# Gripping an exposed loop: minibinder variants against a subtilisin inhibitor

A protein loop poses a mixed chemical problem: greasy side chains sit beside polar backbone groups, and a binder has to accommodate both while displacing water. Here the loop belonged to a CLSI-I-like subtilisin inhibitor from Malvales, and the binder was a helical, 93-residue minibinder. All structures and binding effects below were computed, and none is an experimental result.

Target sequence: MAENQHSQPSEKQPGESTDSTPVLPRTYGSLLGSNTPPKMEWPELVGLTPAEAETKIKEDMPRVHIQVVQANSFVTMDFNQGRVRLFLDPSGKVQRLPRIG

Starting binder: QSPAEEAALRKRAMPILEEIVDKANKEGRDAEKVVKKVVRKNRLSARQLDVIIERLGQVIGYYSRIADTPLELANYKFYKESYEVFKALRAAQ

Predicted starting complex, target first:
Amino acid sequence: MAENQHSQPSEKQPGESTDSTPVLPRTYGSLLGSNTPPKMEWPELVGLTPAEAETKIKEDMPRVHIQVVQANSFVTMDFNQGRVRLFLDPSGKVQRLPRIG
Amino acid sequence: QSPAEEAALRKRAMPILEEIVDKANKEGRDAEKVVKKVVRKNRLSARQLDVIIERLGQVIGYYSRIADTPLELANYKFYKESYEVFKALRAAQ
Repeated sequence: MAENQHSQPSEKQPGESTDSTPVLPRTYGSLLGSNTPPKMEWPELVGLTPAEAETKIKEDMPRVHIQVVQANSFVTMDFNQGRVRLFLDPSGKVQRLPRIG
Repeated sequence: QSPAEEAALRKRAMPILEEIVDKANKEGRDAEKVVKKVVRKNRLSARQLDVIIERLGQVIGYYSRIADTPLELANYKFYKESYEVFKALRAAQ
């Protein structure tokens, strides 16, 4: 239970979690009747199609914006707490573990 | 300019950077062509160019340490090249 829920120490984040949008602090995802930390990563979706991955992410976070990033595409160098990027390999499957950002 | 006008100009910088990245992905990664098209399309003023240059300098400084994979290094290089083109266009005014 406790081993993985607080993998970050009391710091906000190494580097800046700094883009302008206020979202709930990551450490507060366990507040009130939620005893699990908010899900921020979906390692189980690596290798799935973007449609399958989007469906599962939306089950966990219905309001998140999904950006599908085609193979070999540049992205903006920013952090967005309301976004999950799905980085695809050349065959169109999810290549990196999806995460908030 | 006033503080309010300065803040409005800074808010415009991120959409311009997004447009540059989108064009690079769709049309090719020639920073000179992409930046010139975006500057012309948006009719960016000298003051808007100054703000974008400042923002790019900050982004380049922060991300120089995190780009690692070949694609990330190419993306970072494109940002650096774009920065130089913006500076050249500004200096030519």

The site ran from target Asn72 to Phe79, with Arg96 alongside. A script chose the substitutions, making each variant from the running best, which at first was the starting binder.

## 1. N25S and E72D

Binder Asn25 lay against target Ser73 and Phe74, hydrogen-bonding to the latter's backbone, while binder Glu72 formed a salt bridge with target Arg96. The predicted verdict on N25S with E72D: binding worsened greatly. No reliable pose emerged. Both side chains became shorter and may have fallen out of reach of their partners.

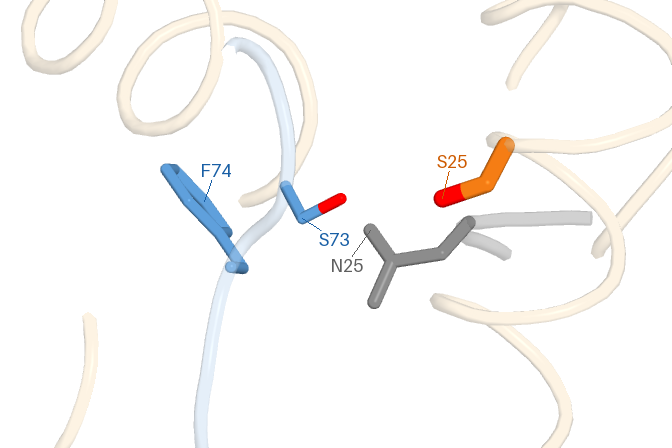
N25S near target Ser73 and Phe74, with the old side chain gray, the new one orange and target residues blue. Here and below, any dashes link polar atoms that lie close in one sampled model; the description keeps to bonds found in a majority of the models.

## 2. N25H and R29Y

Binder Asn25 bonded to the target backbone at Phe74, and binder Arg29 did so at Asn72, with both touching target Phe74. With N25H and R29Y, the result was a far looser predicted binder than the running best. It could not be placed with confidence, perhaps because rings could not reproduce those hydrogen-bond geometries.

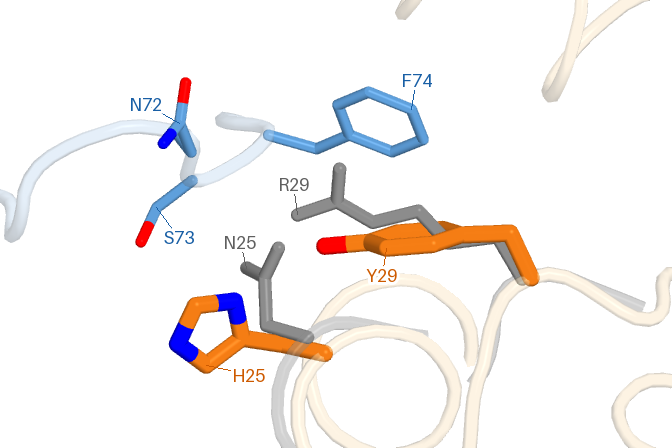
N25H and R29Y laid onto the earlier pose, with target Asn72, Ser73 and Phe74.

## 3. Y76L and Y79F

On binder helix 4, Tyr76 rested on target Met77, while Tyr79 only grazed target Val75, Thr76 and Met77. The binder with Y76L and Y79F was a far stronger predicted hit and became the running best. Its Leu76 kept the methionine contact, and its Phe79 settled against target Thr76 and Met77. A better hydrophobic fit is plausible, though neither substitution was tested alone.

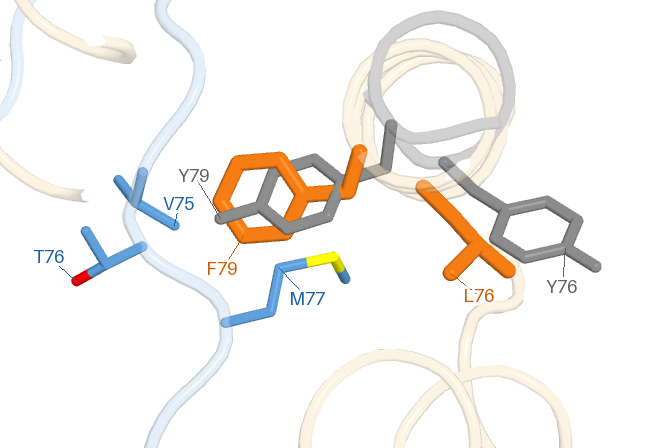
Y76L and Y79F with target Val75, Thr76 and Met77.

## 4. F78A and F79Y

Binder Phe78 touched target Phe74, and binder Phe79 covered target Thr76 and Met77. For F78A with F79Y, the computed verdict was much worse binding. No dependable pose was found. Trimming a ring to a methyl group may have opened a gap beside target Phe74, but the pairing left the cause unsettled.

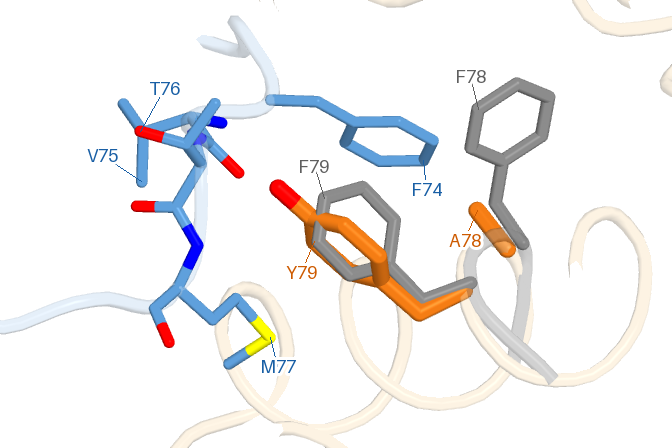
F78A and F79Y laid onto the earlier pose, with target Phe74 through Met77.

## 5. I66W and N75I

Binder Ile66, on helix 3, had no lasting target contact. Binder Asn75 touched target Phe74 and Met77 and hydrogen-bonded to the backbone of target Val75. Together, I66W and N75I gave a far looser binder in the prediction. The tryptophan stayed off the target, and the new isoleucine kept the packing without the hydrogen bond. A compact amide probably suited this spot, where backbone and nonpolar side chains met.

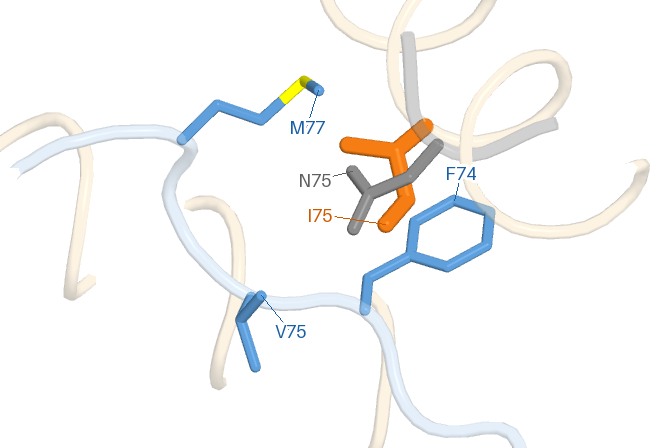
N75I with target Phe74, Val75 and Met77.

## 6. V34I and L71E

Binder Val34, on helix 2, lacked a steady target contact, whereas binder Leu71 leaned on target Asn72 and Phe74. The binder with V34I and L71E was a much weaker predicted hit than the running best. Its pose was uncertain, although putting a carboxylate against a phenyl ring would plausibly carry a desolvation cost.

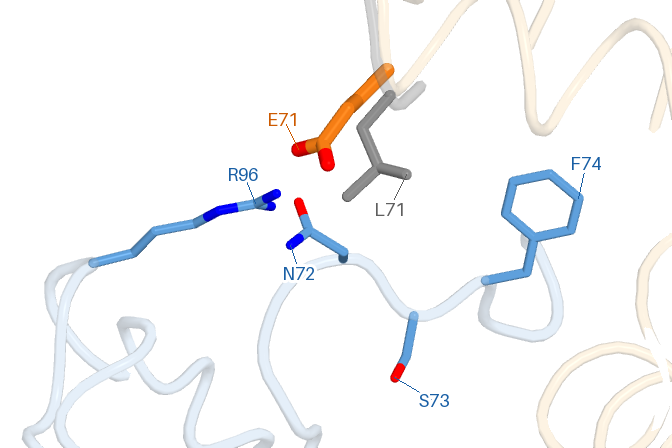
L71E laid onto the earlier pose, with target Asn72, Ser73, Phe74 and Arg96.

## 7. V59S

Val59, on binder helix 3, sat against target Met77. The predicted verdict on V59S: binding improved, and the substitution was carried forward. Serine still touched the methionine and added a hydrogen bond to its backbone. The gain belonged to this one substitution, probably because a small hydroxyl could satisfy a polar group that valine could not.

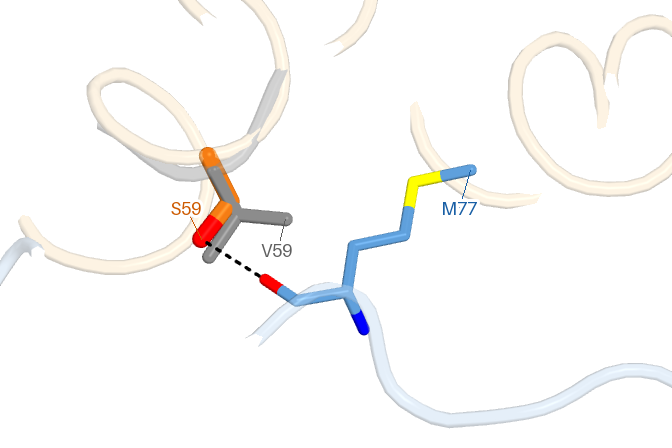
V59S with target Met77, the old binder laid onto the new pose.

## 8. A74I

Binder Ala74, on helix 4, touched target Phe74. With A74I, the binder was predicted to be about as tight as the running best, so alanine stayed. Isoleucine met the same target residue, suggesting room for extra bulk but little reward for it.

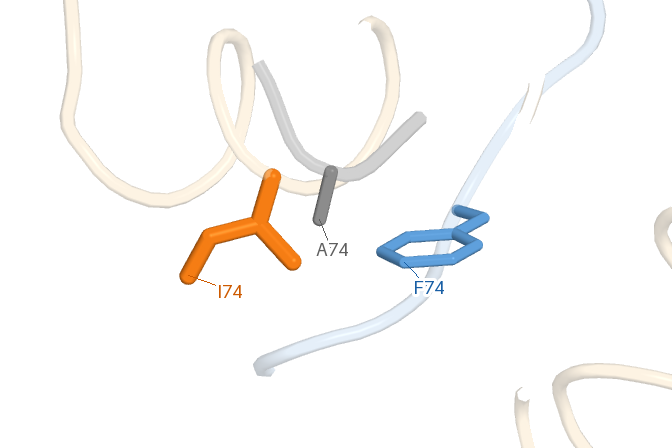
A74I with target Phe74.

## 9. K23T

Lys23, on binder helix 1, made no persistent contact with the target. The binder with K23T was a comparable predicted hit and was not kept. Threonine made none either, which probably explained why losing the charge mattered little.

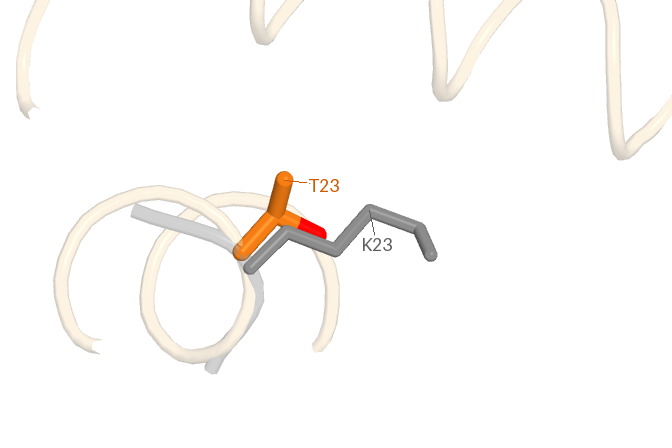
K23T, with no target residue close enough to draw.

## 10. Q58Y and N75H

Binder Gln58, on helix 3, had no regular target partner, while binder Asn75 bonded to target Val75 and touched target Phe74 and Met77. For Q58Y with N75H, computed binding worsened sharply. The tyrosine gained no contact. Histidine kept the backbone bond and touched all three target residues, but binder Ala74 lost contact with target Phe74. The larger ring may have disturbed neighboring packing even with the bond intact.

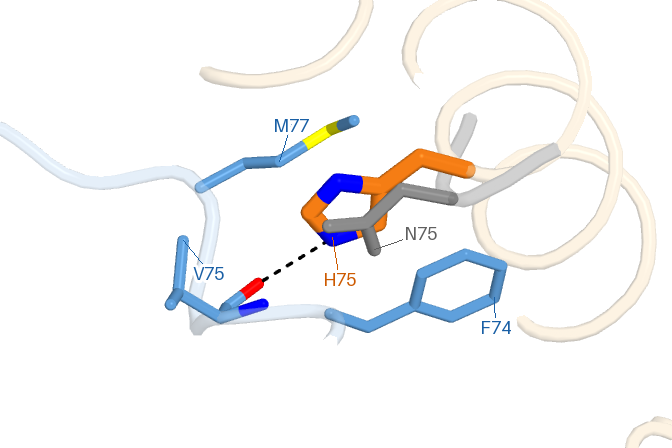
N75H with target Phe74, Val75 and Met77.

## 11. M14D and R29L

Binder Met14, on helix 1, lay across target Thr76 and Asp78, and Arg29 reached from a binder loop to target Asn72 and Phe74. Making M14D and R29L produced a far looser predicted binder. The new aspartate sat close to target Asp78, and the leucine held no steady contact. Charge repulsion and the missing backbone bond to target Asn72 could both have contributed.

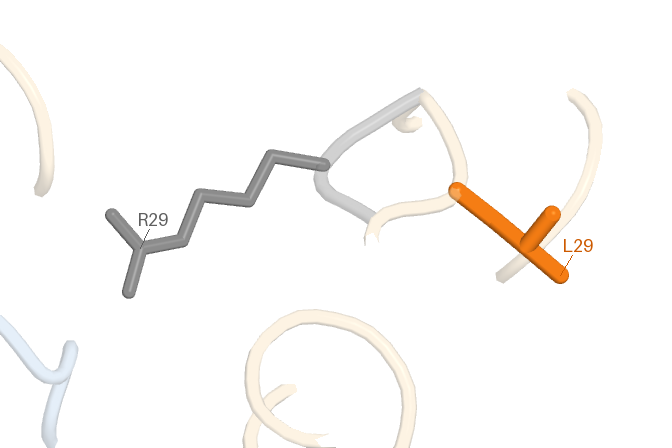
R29L, the old binder laid onto the new pose, with no target residue close enough to draw.

## 12. N25M

Binder Asn25 touched target Ser73 and bonded to the backbone of target Phe74. The binder with N25M alone was a far weaker predicted hit, with no trustworthy pose. This isolated the position, and the likely explanation was that a longer, nonpolar side chain could not replace the amide's backbone bond.

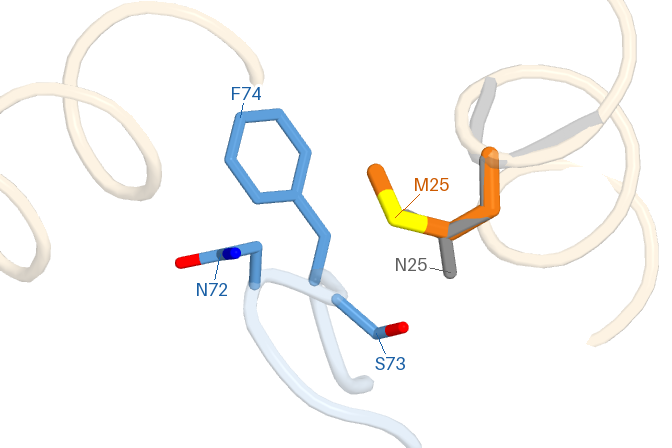
N25M laid onto the earlier pose, with target Asn72, Ser73 and Phe74.

## 13. N75E and F78I

Binder Asn75 and Phe78 both touched target Phe74, with the asparagine also engaging target Val75 and Met77. The modelled verdict on N75E with F78I: binding worsened greatly. Both replacements kept those contacts, including the backbone bond, although binder Ser59 stopped packing against target Met77. The contacts did not explain so large a drop, but partial burial of a charge or loss of the aromatic ring might.

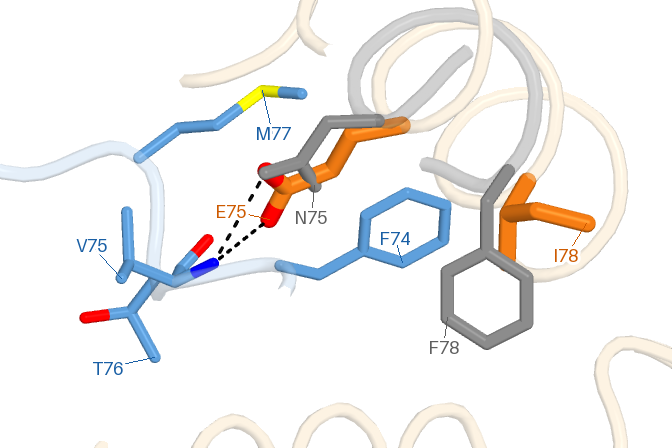
N75E and F78I with target Phe74 through Met77.

## 14. N25S and Q58H

Binder Asn25 held the target at Ser73 and Phe74, while binder Gln58 had no stable contact. With N25S and Q58H, the expected binding was far looser than that of the running best. The binder adopted a different pose, its serine against target Glu41 and its histidine unengaged. Serine was perhaps too short to anchor the original arrangement.

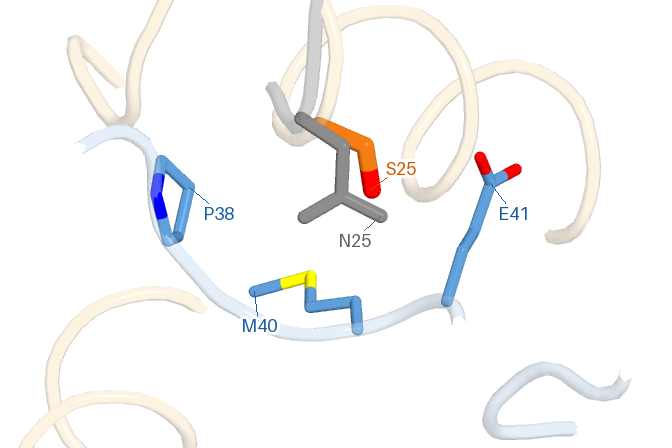
N25S with target Pro38, Met40 and Glu41, the old binder laid onto the new pose.

## 15. V21L and Q58K

Binder Val21, on helix 1, nestled against target Phe74, Val75 and Thr76, and binder Gln58 had no steady partner. The binder with V21L and Q58K was a weaker predicted hit. Leucine kept the valine's contacts and lysine made none, but packing was lost between binder Glu18 and target Thr76, and between binder Ser59 and target Met77. The extra carbon may have nudged the loop outward.

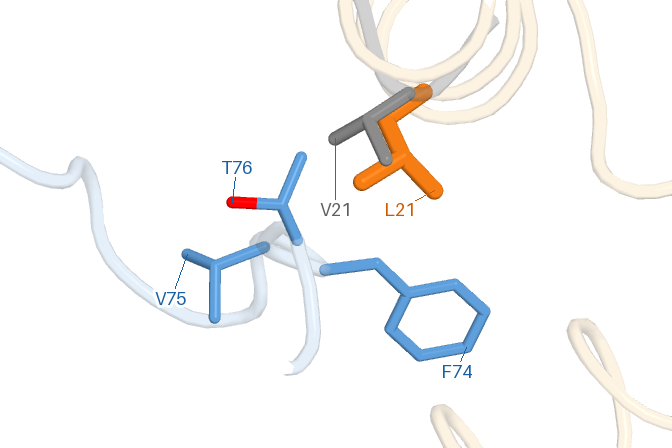
V21L with target Phe74, Val75 and Thr76.

## 16. E6M and F79Y

Binder Glu6, on helix 1, made no lasting target contact, and binder Phe79 rested on target Thr76 and Met77. For E6M with F79Y, predicted binding improved, and both were kept.

The new methionine stayed off the target. Tyrosine retained the ring's contacts and added a hydrogen bond to the backbone of target Met77. The pose shifted, so that binder Tyr63 touched target Asp78 and bonded to its backbone, while binder Ser59 lost its packing but kept its hydrogen bond. The added bonds were a plausible cause, though E6M could have contributed. In hindsight, this pointed toward Y76L as the helpful change in variant 3 and F78A as the harmful one in variant 4, without proving either.

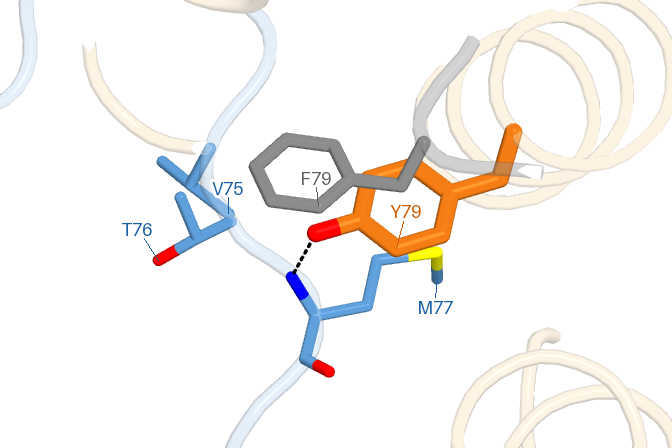
F79Y with target Val75, Thr76 and Met77.

## What this target wants from a binder

Variant 16 was the overall best, predicted to bind far better than the start and in a confident pose. It carried E6M, V59S and Y76L, with binder position 79 back at its original tyrosine.

Final binder: QSPAEMAALRKRAMPILEEIVDKANKEGRDAEKVVKKVVRKNRLSARQLDVIIERLGQSIGYYSRIADTPLELANLKFYKESYEVFKALRAAQ

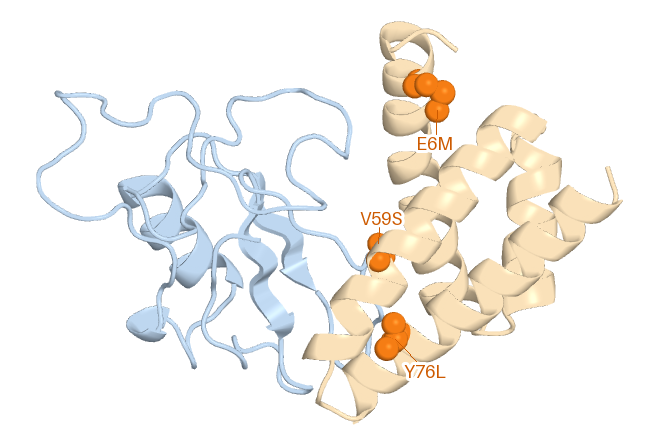
The final complex, target pale blue and binder pale orange, with side chains that differ from the start as orange spheres.

The predictions favored nonpolar packing around target Phe74 and Met77. Binder Val21, Leu71, Ala74 and Phe78 surrounded the phenylalanine, while binder Tyr63, Leu76 and Tyr79 met the methionine. Binder position 74 tolerated isoleucine without benefit.

They also favored polar side chains sized to reach the loop's backbone: binder Arg29 to target Asn72, Asn25 to target Phe74, Asn75 to target Val75, Ser59 and Tyr79 to target Met77, and Tyr63 to target Asp78. Single substitutions gave the clearest support to binder Asn25 and Ser59. Binder Met14, Glu18 and the salt-bridging Glu72 completed the interface.

The predictions disfavored every variant that replaced binder Asn25 or Asn75, even when a backbone bond survived. More tentatively, because the substitutions came in pairs, they argued against acidic residues at binder positions 14 and 71, extra bulk at 21, and giving up the arginine at 29 or the aromatic ring at 78.